# Fitting a minibinder to an Alicyclobacillus methyltransferase

The surface covered in this run was a largely hydrophobic stretch of helices and loops on methylated-DNA--[protein]-cysteine S-methyltransferase from Alicyclobacillus. A 65-residue minibinder laid five strands across it. Nobody measured binding; every structure and outcome here was computed.

Target sequence: MAAGWARLESPPVQDEARACASPEALAVAERAVEELTLYFAGRLQTFTVPLVLRGTPFQMAVWESLRAIPFGARVSYRDIAMAIGRPRAVRAVGQANRANPLPVFIPCHRVVGADGRLVGYAGDAVDLKSWLLDHELRVLQAQAVV

Starting binder: MARLAARFVRRSDRNRDPRPERSVRDPSGDDITIRLVVDRDGRVVIEVHIKVRGGDMWFEIEVER

This is the structural model for those sequences.
């Protein structure tokens, strides 16, 4: 159910469809759009829009642990495995990280491989994860965070 | 109560809507377009498009009703 319908370019279709959406869903979406705009502008580091996560208990544990990683910080998959009390489950943590349903809002991009997968610069700019890491570093460098 | 649920999708740029909801530039000068789109059934989707020299990236977030 990827948003193929949402790619229609007709303004009248969008106006009619907006009338069909619940006011609550539109309000959450507008709040999310505002927070994303501020995030990409370098003016927001912590999201407040309400999230729902649905997955296995293991996935939920991983995703909740991801939410604690600060803006601009990086941790390893092993750090996450340790944090959730499953120190031998590093590969499974990586799988859960890749299955994150809410990229950016749940910062899966802040988890990196321990053994030379430290990719935190613009050399791989078409990769969304690398771009997000680089963006956050550039924001912090520009602010001289104290 | 409405909440975000998301689906990450890598997309071709041939189907881009030229009417962005918001345009923003990150500190490195890359352009980001964020669009709020609603389908015929009232499903609410946020499309994010990041334009860089090496190609385009985008993802979608669907709001759960």
């Amino acid at each position: 159910m990827a948003a193929g319908w949402a790619r229609l370019e007709s303004p009248p279709v969008q106006d009619e469809a907006r009338a069909c959406a619940s006011p609550e869903a539109l309000a959450v979406a507008e709040r999310a759009v505002e927070e994303l705009t501020l995030y990409f502008a370098g003016r927001l580091q912590t999201f407040t829009v309400p999230l729902v996560l649905r997955g296995t208990p293991f996935q939920m544990a991983v995703w909740e642990s991801l939410r604690a990683i600060p803006f601009g910080a990086r941790v390893s998959y092993r750090d996450i495995a340790m944090a959730i009390g499953r120190p031998r489950a590093v590969r499974a943590v990586g799988q859960a990280n890749r299955a994150n349903p809410l990229p950016v809002f749940i910062p899966c991009h802040r988890v990196v491989g321990a053994d030379g997968r430290l990719v935190g610069y613009a050399g791989d700019a078409v990769d969304l994860k690398s771009w997000l890491l680089d963006h956050e570093l550039r924001v912090l460098q520009a602010q001289a965070v104290v | 109560m409405a909440r975000l649920a998301a689906r990450f999708v890598r997309r071709s740029d041939r189907n881009r809507d030229p009417r962005p909801e918001r345009s923003v530039r990150d500190p490195s000068g890359d352009d980001i377009t964020i669009r709020l789109v609603v389908d015929r059934d009232g499903r609410v989707v946020i499309e994010v498009h990041i334009k860089v020299r090496g190609g385009d990236m985008w993802f979608e977030i669907e709001v759960e009703r």

Each variant was built on the incumbent, the best design up to that point. Residues belong to the binder unless marked as the target's.

## 1. M1V

M1, at the binder's N-terminus, had no steady contact. The short version for M1V: likely better binding. Valine only grazed target P101, and the pose shifted, costing A2 and L4 some packing. The contacts did not explain the gain, but this variant became the incumbent.

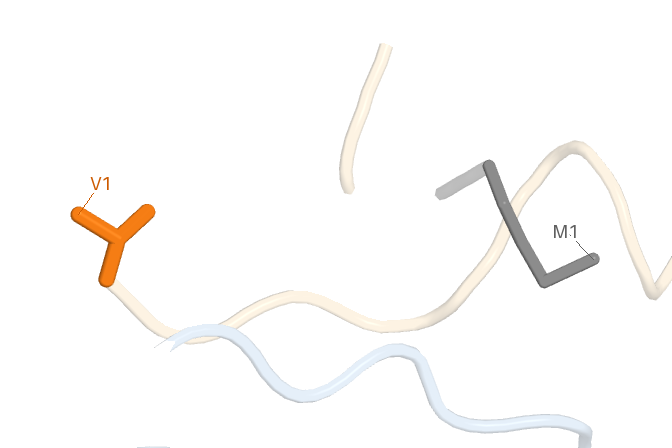
M1V, with the old side chain gray and the new one orange; target residues, otherwise blue, are too distant to be drawn. Throughout, dashed lines are the polar contacts of just the one model drawn; only those that persist from model to model count as bonds in the text.

## 2. P18V, P20R and I61F

On strand 2, P18 brushed target R18 and P20 had no steady partner; on strand 5, I61 lay against target P103 and F105. With these swaps, predicted binding went up against the incumbent.

In a shifted pose, V18 lost contact, R20 formed a salt bridge with target E30, and F61 settled among target L36, L102 and F105. The new charge pair may have helped, though no swap was isolated. All three were carried forward.

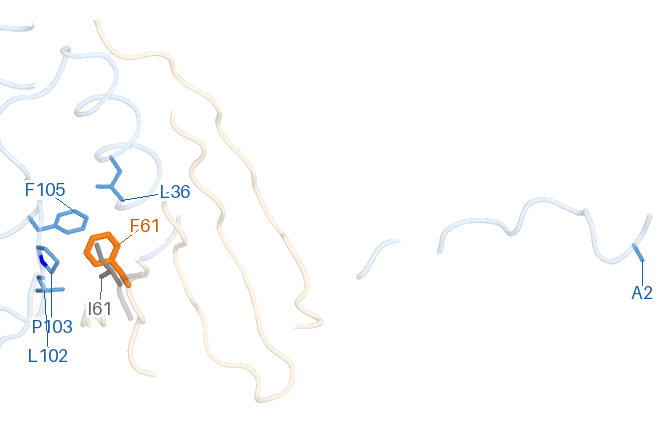
I61F beside target L36, L102, P103 and F105.

## 3. R19L, I32V and I46V

R19 had no steady contact, I32 touched target F40 and W131, and I46 touched target A29 and V33. The modelled association seemed to hold, so the incumbent stayed. The pose moved and L19 reached target R18. Both valines kept the isoleucines' partners, suggesting that a shorter branched chain sufficed.

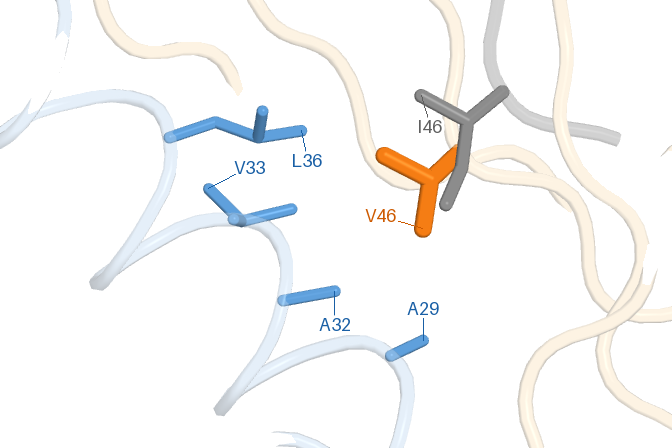
I46V with target A29, A32, V33 and L36.

## 4. F8Y

F8, in a loop, rested on target L128. F8Y was predicted to be neutral for binding and was not kept. Tyrosine made no steady contact, so the original one probably contributed little.

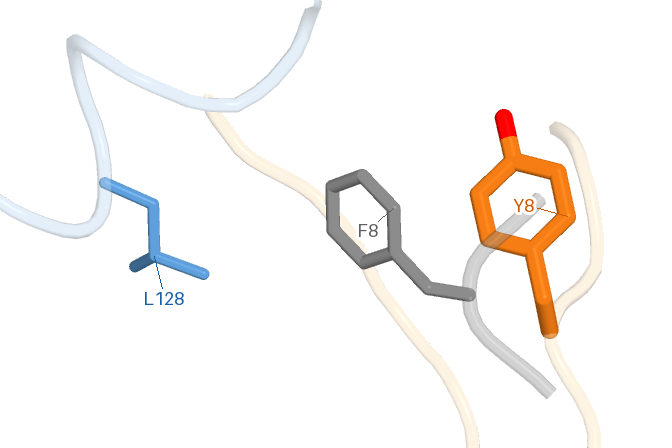
F8Y near target L128.

## 5. A2N, R3L and V24M

A2 touched target E24, A25 and V28. R3 met target V52, near the like charge of target R54, while V24 covered target F40 and A41. Placed in the incumbent, the swaps left computed binding where it was, and were dropped.

N2 now met target P50, L51 and V52, and M24 met target T37 and F40. L3 took over target L51, L102 and F105 from L4, so one leucine apparently just replaced another.

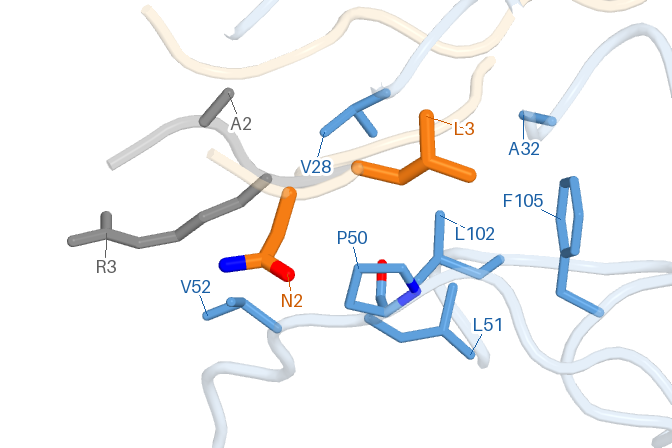
R3L and A2N with target P50, L51, V52, L102 and F105.

## 6. R19L and F61V

R19 lacked a steady partner, while F61 sat among target L36, L102 and F105. The predicted effect on binding was neutral, and the incumbent stood. L19 reached target R18, but V61 only skimmed target L102 and F105. Either the ring was dispensable or gains elsewhere offset its loss.

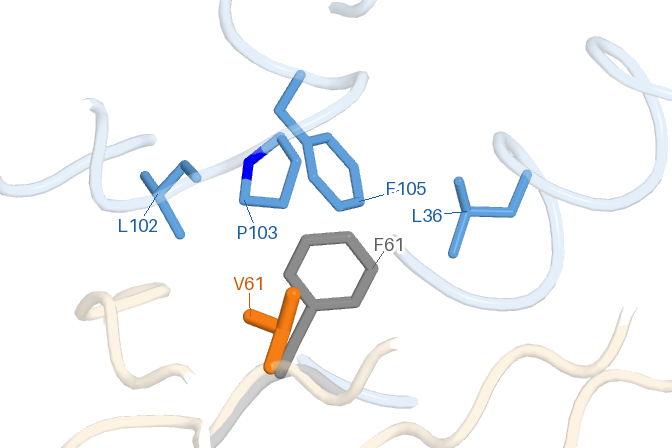
F61V facing target L36, L102, P103 and F105.

## 7. L36A, I50R and F59Y

Binder L36 touched target A29 and E30, I50 touched target F40 and W131, and F59 touched target V104 and L128. In short: likely no change in binding, and nothing kept.

As the pose shifted, A36 retained target A29, R50 retained target W131, and Y59 met target L128 and W131. New contacts along strand 2 may have compensated for the thinner packing.

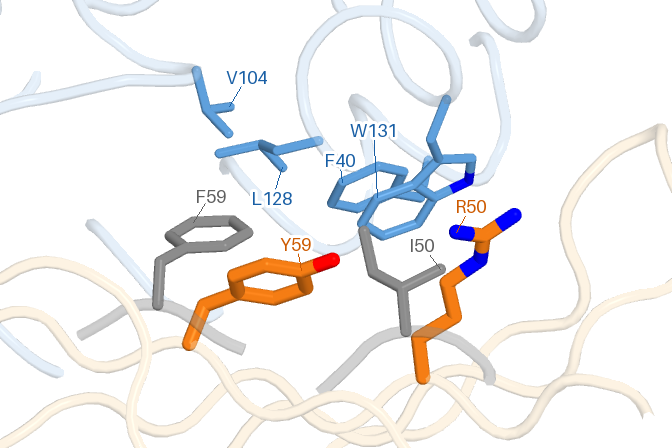
F59Y and I50R with target F40, V104, L128 and W131.

## 8. V44I

V44, on strand 4, lay against target A21, A25 and L26. With V44I, predicted binding was flat, so valine stayed. Isoleucine reached the same residues, its extra carbon apparently adding little.

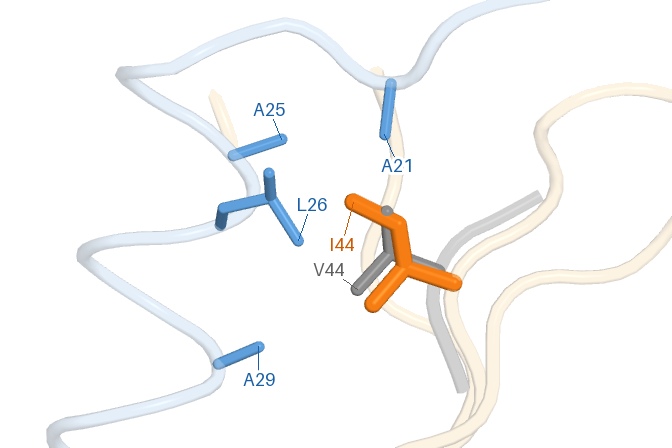
V44I beside target A21, A25, L26 and A29.

## 9. D26I and F59R

D26, on strand 2, leaned on target W131 and hydrogen-bonded to target H135; F59 touched target V104 and L128. The modelled association seemed to improve, and both swaps entered the incumbent.

I26 lay against target W131 and H135, and R59 against target P103 and L128. The pose shifted, and L4 gained a backbone hydrogen bond to target P50. Removing a charge from beside tryptophan could have helped, as could the added backbone pairing, but neither swap was tested alone.

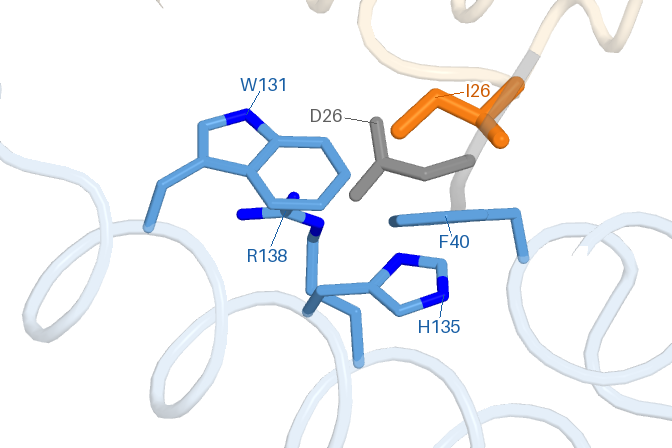
D26I with target F40, W131, H135 and R138.

## 10. S23Q, I32F and V52Y

S23 had no steady contact. I32, on strand 3, met target F40 and W131, and binder V52, on strand 4, shared that tryptophan. These swaps were predicted to be strongly detrimental to binding and were discarded.

Q23 stayed unengaged and F32 kept both aromatic partners, but Y52 left target W131 for target D127. R22, I26 and V48 also lost contacts. The larger rings plausibly crowded a patch suited to compact side chains, although the blame could not be divided.

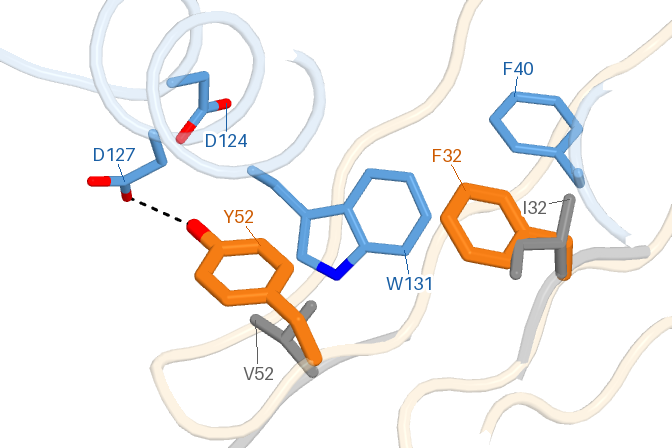
V52Y and I32F with target F40, D124, D127 and W131.

## 11. R19L, I32V and V38I

R19 now grazed target L26, I32 met target F40 and W131, and V38 touched target A21. The swaps left expected binding unchanged and were not adopted. L19 found target R18, V32 kept its partners, and I38 moved to target A17. Packing lost at I26, V44 and I46 may have cancelled any gain.

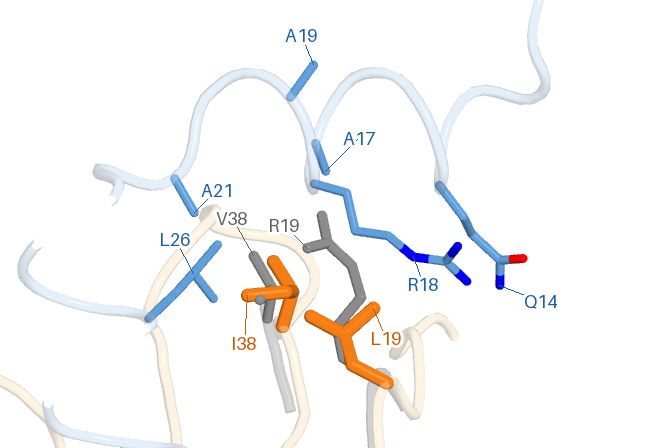
R19L and V38I near target A17, R18, A21 and L26.

## 12. R19L and V38I

R19 again started at the edge of target L26, and V38 against target A21. The computed call on binding was neutral, leaving the incumbent in place. L19 met target R18, while I38 only brushed target A21 and L26. That recurring leucine contact had never accompanied an improvement, so it was probably worth little.

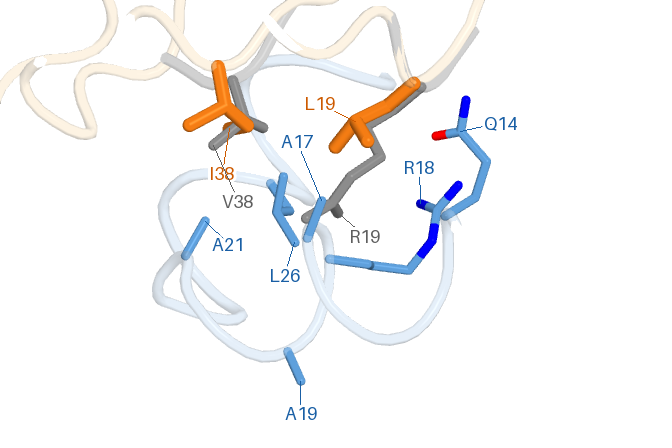
R19L and V38I with target Q14, A17, R18, A19, A21 and L26.

## 13. N15G, D17R and I26S

N15 skimmed target R18, D17 had no steady partner, and I26 covered target W131 and H135. The short version: binding likely unchanged, and the same incumbent.

Neither G15 nor R17 engaged steadily, and S26 kept only target W131. In the shifted pose, P27 and S28 picked up target H135 and R138, respectively. A large hydrophobic residue thus seemed unnecessary at position 26, perhaps because its neighbours could compensate.

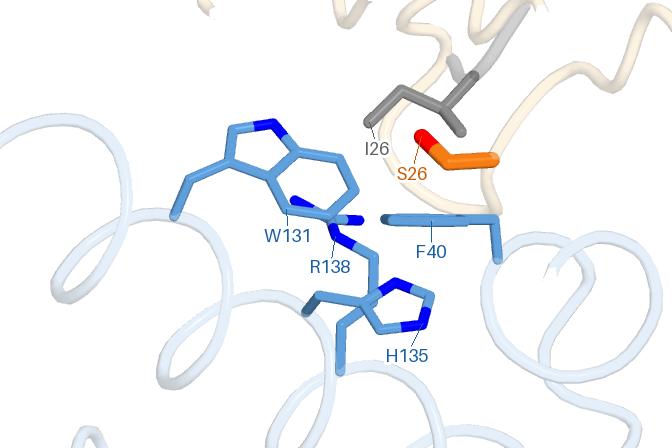
I26S with target F40, W131, H135 and R138.

## 14. S28A, V38I and M57F

S28 had no steady contact, V38 touched target A21, and M57 spanned target V126, D127, L128 and W131. Predicted binding stayed level with the incumbent, which was retained. A28 remained unengaged, I38 made only glancing contacts, and F57 exchanged target V126 for target A125. The ring seemingly did much the same job as methionine.

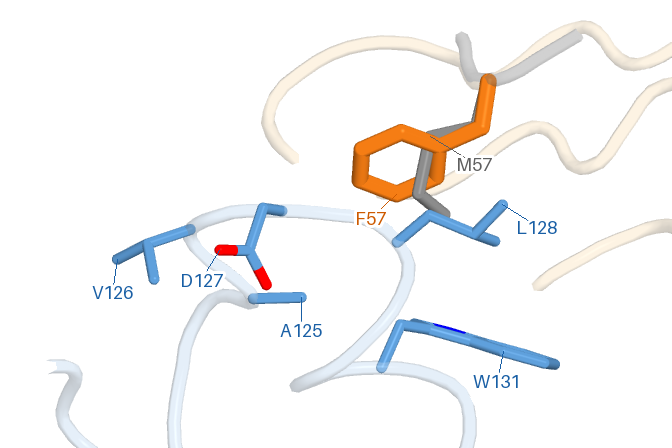
M57F among target A125, V126, D127, L128 and W131.

## 15. R3P

R3, on strand 1, lay along target P50, L51 and V52. With R3P, the modelled association seemed to hold, and arginine stayed. Proline kept target L51 and V52 as the pose shifted, suggesting that this position did not need a long, charged side chain.

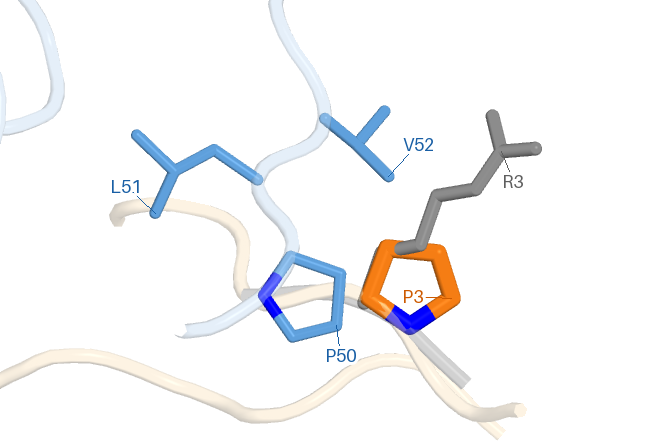
R3P beside target P50, L51 and V52.

## 16. I46V

I46, on strand 4, touched target A29, A32 and V33. I46V was predicted to be neutral for binding and was not kept. Valine lost target A32 while V48 gained target L36, probably an even trade along that helix.

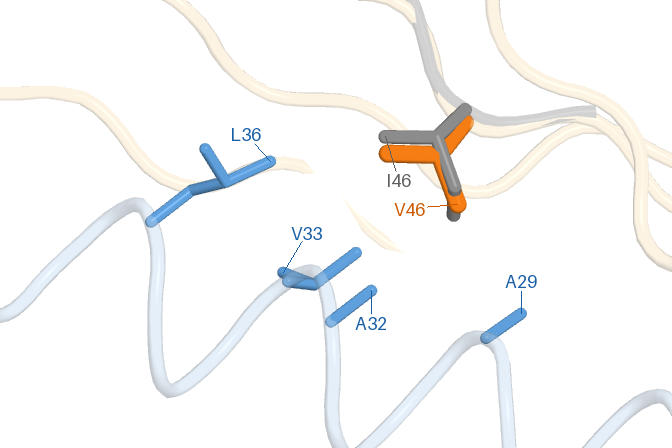
I46V facing target A29, A32, V33 and L36.

## What this target wants from a binder

The best design was variant 9, carrying M1V, P18V, P20R, D26I, F59R and I61F. It was predicted to be far better than the start, with a confidently modelled interface.

Final binder: VARLAARFVRRSDRNRDVRRERSVRIPSGDDITIRLVVDRDGRVVIEVHIKVRGGDMWREFEVER

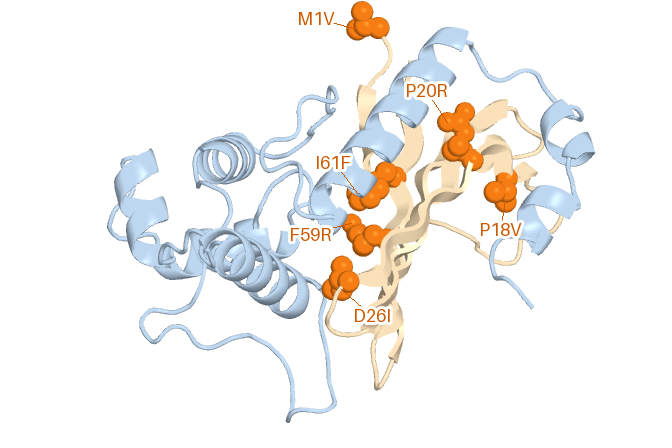
The final complex, with the target pale blue, the binder pale orange and the changed side chains as orange spheres.

The predictions favored a sheet of compact hydrophobic side chains. V24, I32, V48, I50 and V52 covered the patch formed by target F40 and W131, while I34, L36, V44, I46 and V63 followed the target helix from A25 to T37. L4 and F61 met target F105, and position 57 accepted methionine or phenylalanine beside target L128.

Around that core, the favored design paired L4's backbone with target P50 and V52, and formed salt bridges from R20 to target E30 and from E64 to target R54. Uncharged residues suited position 26, though that evidence came only from combined swaps.

Small aliphatic exchanges at positions 32, 38, 44 and 46 appeared tolerated but brought no predicted gain. What the predictions argued against was the combination that put bulky aromatics at both 32 and 52, beside the target's own rings.